The target is the DinB-like domain-containing protein, a bacterial protein whose sequence here may be one domain of a longer chain.

Target sequence: MSAQTSTALDGDALHLDSLRRRMAAMHSLWYDAVATMDLSHVNHFEREGVLPIAFSLFHYTNMQDASFMAITGQMPIWNGEWQARVQMAIDDHGKERPVSDMIHQRVGDYEAMKEYQRAVFGRTEAWLAELDPAELRRVIVPRPLPEKVANTYSARVAGPEGITVLDAVECWIYQHGLRHMGEVELARGLVGLGGMTS

Starting binder, a nanobody numbered sequentially from its first residue: QVQLQESGGGSVQAGGSLRLSCVASGSISNIIVMDWYRQAPGKQRELVAGIFRQGFTFYGDFVKGRFTISRDNAKNTVYLQMDSLKPEDTAVYYCAADGPNPDDESSVYWGHGTQVTVSS

Modelled complex:
Amino acid sequence: MSAQTSTALDGDALHLDSLRRRMAAMHSLWYDAVATMDLSHVNHFEREGVLPIAFSLFHYTNMQDASFMAITGQMPIWNGEWQARVQMAIDDHGKERPVSDMIHQRVGDYEAMKEYQRAVFGRTEAWLAELDPAELRRVIVPRPLPEKVANTYSARVAGPEGITVLDAVECWIYQHGLRHMGEVELARGLVGLGGMTS
Amino acid sequence: QVQLQESGGGSVQAGGSLRLSCVASGSISNIIVMDWYRQAPGKQRELVAGIFRQGFTFYGDFVKGRFTISRDNAKNTVYLQMDSLKPEDTAVYYCAADGPNPDDESSVYWGHGTQVTVSS
Repeated sequence: MSAQTSTALDGDALHLDSLRRRMAAMHSLWYDAVATMDLSHVNHFEREGVLPIAFSLFHYTNMQDASFMAITGQMPIWNGEWQARVQMAIDDHGKERPVSDMIHQRVGDYEAMKEYQRAVFGRTEAWLAELDPAELRRVIVPRPLPEKVANTYSARVAGPEGITVLDAVECWIYQHGLRHMGEVELARGLVGLGGMTS
Repeated sequence: QVQLQESGGGSVQAGGSLRLSCVASGSISNIIVMDWYRQAPGKQRELVAGIFRQGFTFYGDFVKGRFTISRDNAKNTVYLQMDSLKPEDTAVYYCAADGPNPDDESSVYWGHGTQVTVSS
């Protein structure tokens, strides 16, 4: 019995281990979802006010890509060459666009879209695998929070100093991915598919 | 506003072919995708195929290479060539046009449908 075992469980190492496992599990739900759909499901328009699966799929994947840049400084994977391959109807994840715009979202090449998803998800997991646990405490958005962030869930989570790496990974990537998976689960019912229960 | 008129439906024996047409008119410059949907009695409406303004096409997996979507831009017409028809292809087929239009409550427009009936 040693204080070393208790110390190892007191902080950063525990959180990082939890993030690694939860991230992989959340990504696996997305992989299962895309494996059981085709473009007749993904591009289905149900009615005004209901976002297609095409929106949810690109919105979340591209938002993870952008969030990774905000956390790490690495350039996004998405670029003009990826757009030429994937052929999104709207080359915009839609975070600041109304539902009335984003109901028009469609995926052109589904295999290319799935390849983009794997690239984004794989990069995040590889980065987490090598991350120093101490980096989780680093403040990346100090207070006062910019307007773009101030109304987000991460602003509700942040402590007195601002948004840390831990907060950003948890809120912008992990939790965000589960929220949009719930959106996809509802939409799958509209196209006659089963849910993606956790 | 966009108006869509389907034609080419009818009755055919299993293994036969039909070609559906959808003529678009009105404010068509904003159309980004034109689609074919189908709905059989008691079933959910399902997307069959679509064609982007740029010419890229997609199909539901259940088509299995039997259907081909194409476009004639000069006539503002989209076609669905349906070959090797099966009784389970029996449905009302709807043309849809996705054209964002801030002047309209709806920016996805639908035709009235054309019946396709495939006899065994």

Every structure and every outcome described here is computed, not measured, so real experiments could show different effects on binding.

The first mutant carries a single swap, F56M, and its predicted verdict is stabilizing for binding. Position 56 lies in CDR2, where Phe56 of the binder rests against Gly108 and Asp109 of the target. Met56 keeps both of those neighbors and also reaches the target's Gln87. Elsewhere, the binder's Phe52 gives up its contact with Ala89. A likely reason for the gain is that methionine's side chain is nonpolar like phenylalanine's but flexible, so it can settle over a mixed surface where a rigid ring has fewer options. F56M is carried forward and becomes the working design.

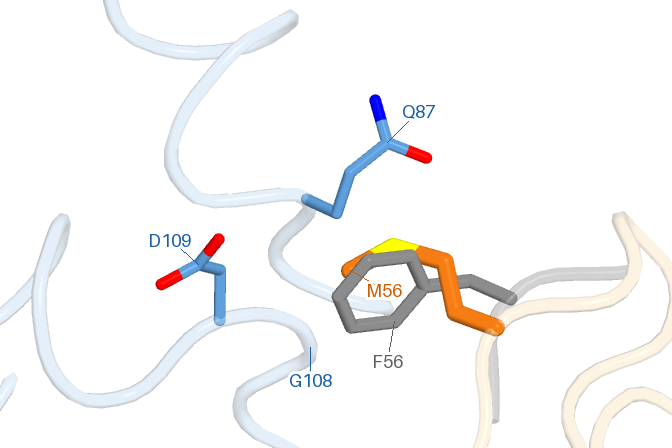
Close-up of F56M, with the old side chain in gray, the new one in orange and the target's Gln87, Gly108 and Asp109 in blue. In every panel, a dashed line is a polar contact in that particular model; some don't hold up in repeat predictions, and the text doesn't count them.

All told, the S106A mutant is predicted to bind the target no differently. Ser106 sits in CDR3, the longest of the binder's loops, and makes only a slight contact with the target's Glu48. Ala106 makes the same slight contact. The swap removes a small polar hydroxyl group, and since that group has no hydrogen bond to the target in the model, there is probably little to lose. The working design keeps Ser106.

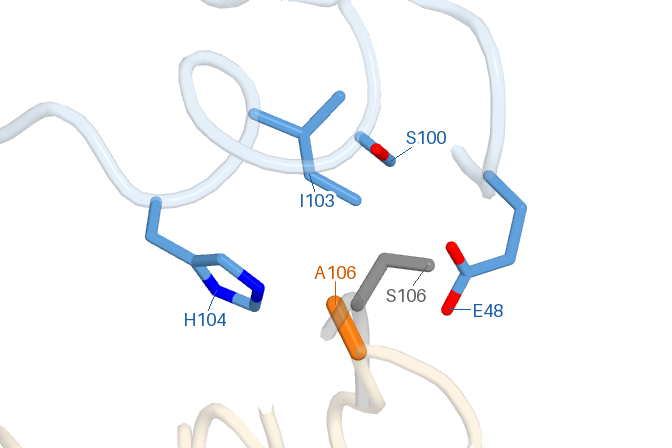
Close-up of S106A, with the target's Glu48, Ser100, Ile103 and His104 drawn.

If M56Y is made, the binder is predicted to bind the target far worse. This swap returns to the CDR2 position already changed once, replacing Met56 with another aromatic residue. Met56 touches the target's Gln87, Gly108 and Asp109; Tyr56 holds on to the first two but loses Asp109. Around it, Phe52 regains its contact with Ala89, while Gln54 of the binder loses a hydrogen bond to Gln87. The pattern so far, with methionine ahead of both phenylalanine and tyrosine, suggests that a bulky, rigid ring suits this spot less well than a flexible chain. Met56 stays.

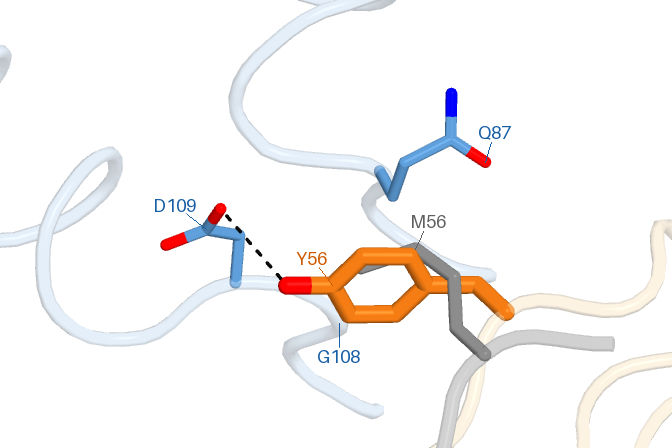
Close-up of M56Y, with the target's Gln87, Gly108 and Asp109 drawn.

Next to the working design, the D98Q mutant is predicted to bind the target far worse. Asp98, in CDR3, does two jobs at once: it hydrogen-bonds to the target's His104, lying against it as well, and it forms a salt bridge with the target's Arg106. Gln98 is longer and uncharged. It still hydrogen-bonds to both His104 and Arg106, and it even gains a contact with Phe45, but the salt bridge is gone. Gln54 also loses its hydrogen bond to Gln87. The likeliest reason for the drop is the missing negative charge, since a neutral amide cannot pair with arginine's positive charge in the same way. The working design keeps Asp98.

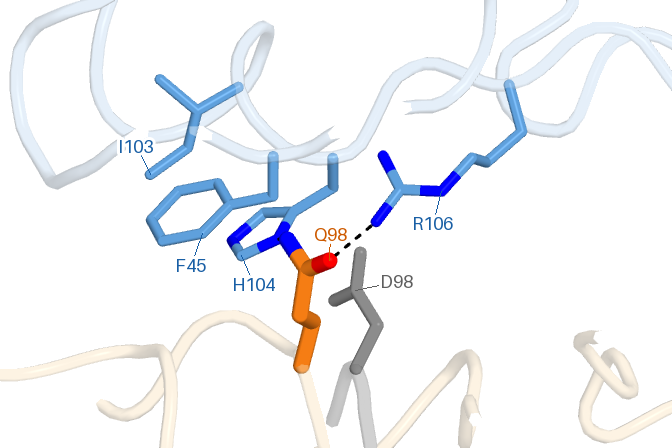
Close-up of D98Q, with the target's Phe45, Ile103, His104 and Arg106 drawn.

The P100T mutant, scored against the working design, is judged better in predicted binding. Pro100 is another CDR3 residue, and it lies against the target's His104. Thr100 has no lasting contact with the target at all, so the swap gives up a direct contact. Nearby, Ser107 of the binder gains a hydrogen bond to the target's Glu48. That new bond may contribute, but the contacts do not fully explain why losing one at position 100 should help. P100T joins F56M in the working design.

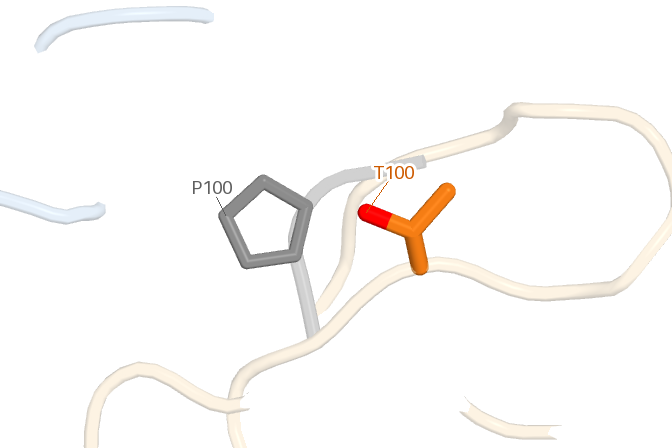
Close-up of P100T, with the old binder laid onto the new pose and no target residue near enough to be drawn.

F58Q against the target: strongly unfavorable, by prediction. Phe58 sits in CDR2, its ring lying against the target's Leu39 and Asn43. Gln58 trades that broad contact for hydrogen bonds, one from its side chain to the backbone of Asn43 and one to Arg106, and the binder as a whole settles in a different pose. Two new hydrogen bonds look attractive on paper, yet they do not make up for what is lost, which is probably the large nonpolar face of the aromatic ring. Phe58 stays.

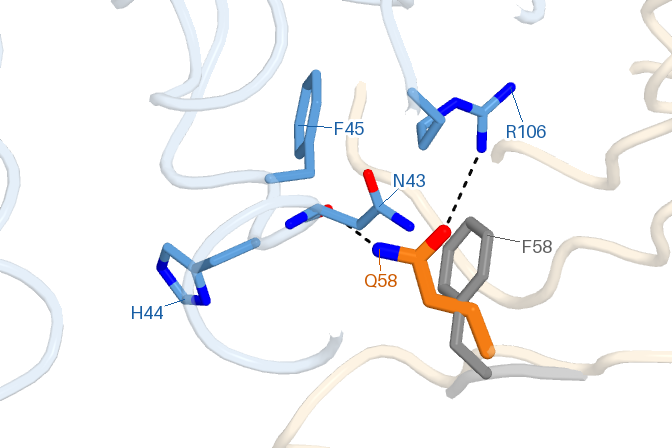
Close-up of F58Q, with the old binder laid onto the new pose and the target's Asn43, His44, Phe45 and Arg106 drawn.

For the F58V mutant, the predicted verdict is strongly destabilizing for binding. The position is the same, and so is the starting contact: Phe58 against Leu39 and Asn43 of the target. Valine is nonpolar, as phenylalanine is, but much smaller and without a ring. With Val58 the model no longer places the binder with any confidence, so its new contacts cannot be read. The inference is that being nonpolar is not enough here, and that the size of the aromatic side chain matters too. The working design is unchanged.

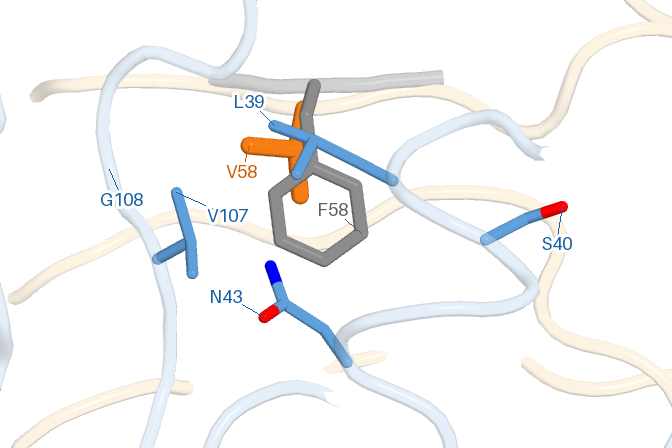
Close-up of F58V, with the mutant laid onto the earlier design's pose and the target's Leu39, Ser40, Asn43, Val107 and Gly108 drawn.

All told, the D98N mutant is predicted to bind the target far more weakly. Asparagine is nearly the same size and shape as aspartate but carries no charge, which makes this a close test of what Asp98 contributes. Asn98 still lies against His104, but both the hydrogen bond to that residue and the salt bridge with Arg106 disappear. The surroundings shift as well. The binder's Asp35 picks up a salt bridge with Arg106, Ile32 touches His104 and Val33 touches Arg106, while Tyr37 loses His44, Gln44 loses a hydrogen bond to the backbone of Gly189, and Gln54 loses Gln87. Like the glutamine swap, this result fits a need for negative charge at position 98 itself. Asp98 stays.

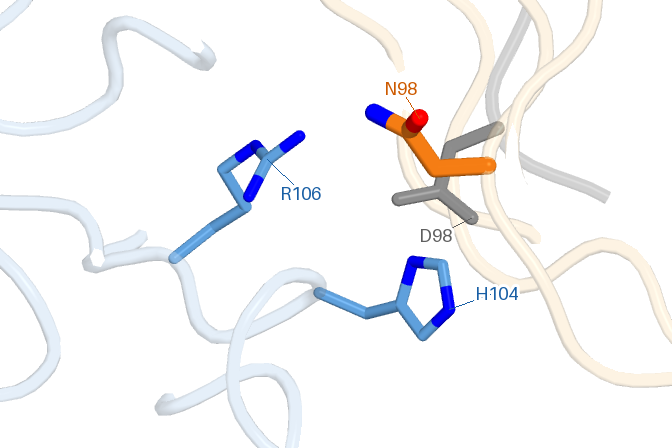
Close-up of D98N, with the target's His104 and Arg106 drawn.

If S106N is made, the binder is predicted to bind the target about equally well. In the working design, Ser106 now lies against the target's His104, and the larger, polar Asn106 does the same. The one recorded loss is next door, where Ser107 no longer hydrogen-bonds to Glu48. Position 106 has now accepted both a smaller nonpolar residue and a larger polar one, probably because its side chain has no demanding role at the interface. Ser106 is kept.

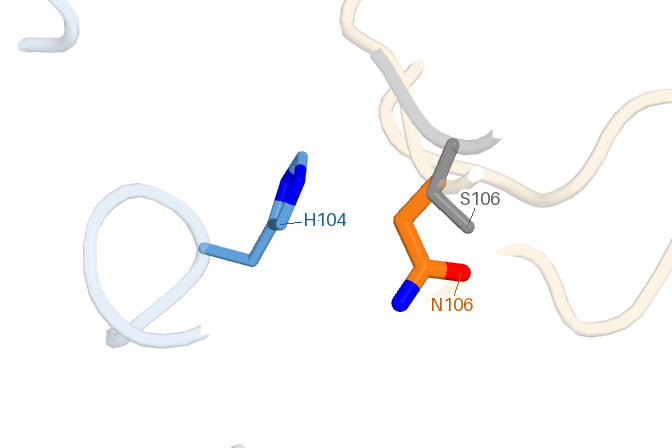
Close-up of S106N, with the target's His104 drawn.

Next to the working design, the S107N mutant is predicted to bind the target worse, a plain loss rather than a large one. Ser107 in CDR3 hydrogen-bonds to the target's Glu48. Asn107 is also polar, but it makes only faint contact with Glu48 and His104, with no hydrogen bond to either. Gln54 loses its bond to Gln87 too. Losing the Glu48 bond may be part of the cost, though S106N loses the same bond without a clear penalty, so it cannot be the whole story. Ser107 stays.

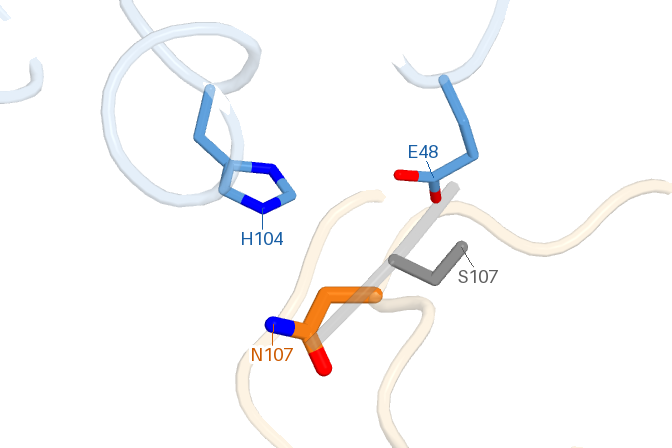
Close-up of S107N, with the target's Glu48 and His104 drawn.

The I32L mutant, scored against the working design, is judged worse in predicted binding. Ile32 belongs to CDR1 and only grazes the target's Ala89 and His104. Leu32 makes a firmer contact with Ala89 but none with His104, and Ser107 loses its hydrogen bond to Glu48. Isoleucine and leucine have the same size and the same nonpolar character, differing only in where the chain branches, so the shape of the side chain is the likeliest cause. Ile32 stays.

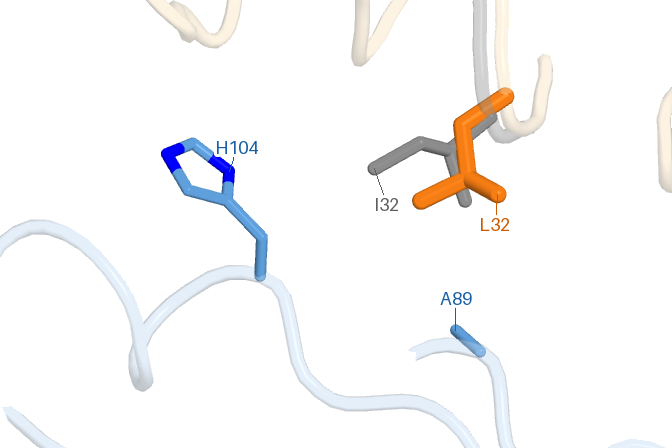
Close-up of I32L, with the target's Ala89 and His104 drawn.

Q54T against the target: no clear effect, by prediction. Gln54, in CDR2, hydrogen-bonds to the target's Gln87. Thr54 is shorter and merely grazes that residue, so the bond is lost. A hydrogen bond between two uncharged side chains at an interface often adds little, because both groups can bond to water instead, and that may be the case here. The result also casts light on earlier mutants: several lost this same bond, and its absence alone is unlikely to account for their large drops. The working design keeps Gln54.

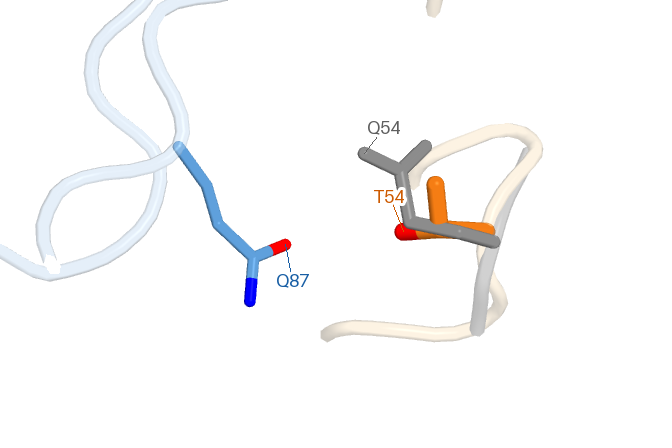
Close-up of Q54T, with the target's Gln87 drawn.

For the F52D mutant, the predicted verdict is strongly destabilizing for binding. Phe52 is a CDR2 residue whose ring lies against the target's Arg106 and Gly108. Asp52 is small and negatively charged. An acid near an arginine might seem promising, but the model finds no pose it can trust. The probable reason is the loss of the ring's broad nonpolar surface, which a short charged side chain cannot replace. Phe52 stays.

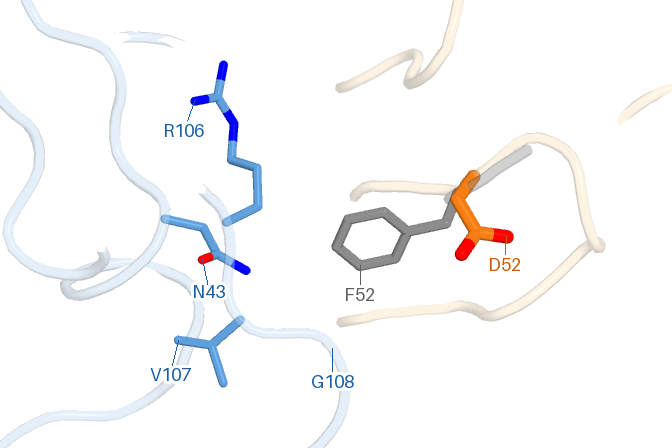
Close-up of F52D, with the mutant laid onto the earlier design's pose and the target's Asn43, Arg106, Val107 and Gly108 drawn.

All told, the I32V mutant is predicted to bind the target far more weakly. Valine keeps isoleucine's branching but is one carbon shorter. Ile32's light touches on Ala89 and His104 vanish, leaving Val32 with no lasting contact, and Gln54 again loses its bond to Gln87. The shorter side chain probably falls short of the target, although so large a drop is more than such light contacts would lead one to expect. Ile32 stays.

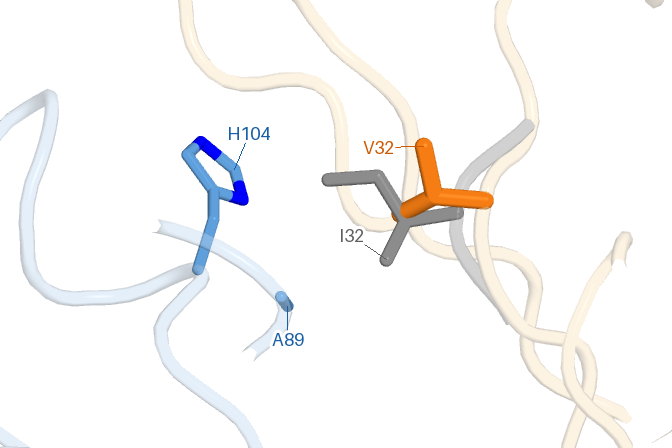
Close-up of I32V, with the target's Ala89 and His104 drawn.

If F58L is made, the binder is predicted to bind the target far worse. Leucine is larger than valine and fully nonpolar, so it comes closer to Phe58 than the earlier swaps at this position. Even so, the model cannot place the binder with confidence, and the contacts with Leu39 and Asn43 cannot be counted on. Glutamine, valine and leucine all fail here, and what they share is the lack of an aromatic ring. Phe58 stays.

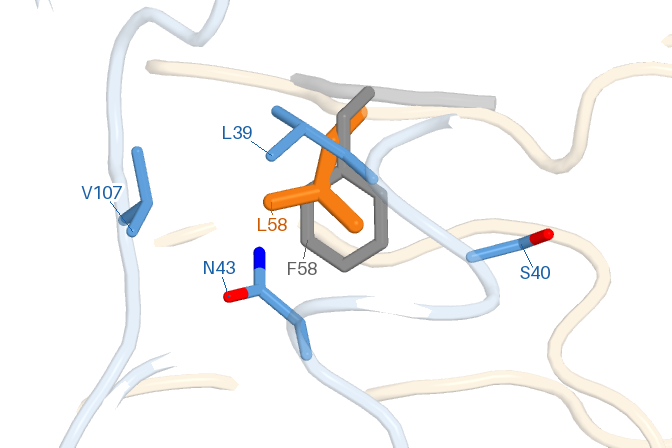
Close-up of F58L, with the mutant laid onto the earlier design's pose and the target's Leu39, Ser40, Asn43 and Val107 drawn.

Next to the working design, the S107R mutant is predicted to bind the target about equally well. Ser107's hydrogen bond to Glu48 is lost, and the long Arg107 makes only light contact with Glu48 and His104. In compensation, the backbone of Ser106 gains a hydrogen bond to His104. Arginine's positive charge near the negative Glu48 may also help to offset the loss, something the neutral asparagine could not offer. Ser107 is retained.

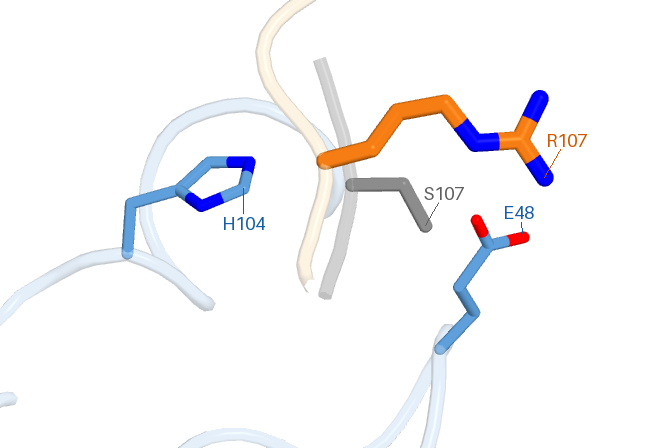
Close-up of S107R, with the target's Glu48 and His104 drawn.

The best design overall is therefore the starting nanobody with two swaps, F56M and P100T, and it is predicted to bind far better than the start.

Final binder sequence: QVQLQESGGGSVQAGGSLRLSCVASGSISNIIVMDWYRQAPGKQRELVAGIFRQGMTFYGDFVKGRFTISRDNAKNTVYLQMDSLKPEDTAVYYCAADGTNPDDESSVYWGHGTQVTVSS

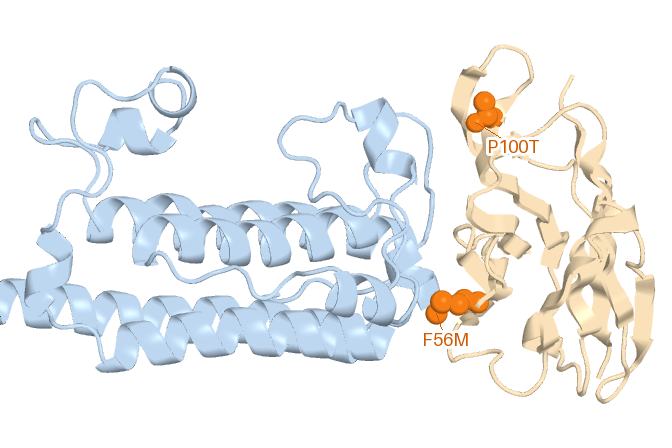
The whole final complex, with the target in pale blue, the binder in pale orange and the side chains that differ from the start shown as orange spheres.

The predictions favor a binder that meets this target with aromatic side chains and one well-placed negative charge. Position 58 calls for phenylalanine against Leu39 and Asn43: polar and smaller nonpolar replacements all fare far worse. Position 52 also appears to need its aromatic ring, against Arg106 and Gly108, though only aspartate has been tried there. Position 98 needs aspartate, facing His104 and Arg106; removing its charge is costly even when the shape is nearly preserved or hydrogen bonds remain.

Position 56 favors flexible, nonpolar methionine over the aromatic rings of phenylalanine and tyrosine, so a ring is not welcome everywhere in CDR2. Position 32 favors isoleucine, even though its contacts are light. At position 100, threonine is preferred to proline for reasons the contacts leave unclear.

Other positions are more forgiving. Position 106 accepts alanine or asparagine, and position 54 accepts threonine despite the lost hydrogen bond. Position 107 tolerates arginine but not asparagine, so it deserves some care. The framework residues Tyr37, Gln44, Arg45 and Leu47 also contact the target in the final model, but none has been varied, so their importance remains untested. Above all, the predictions advise against trading the ring at 58 or the charge at 98 for extra hydrogen bonds.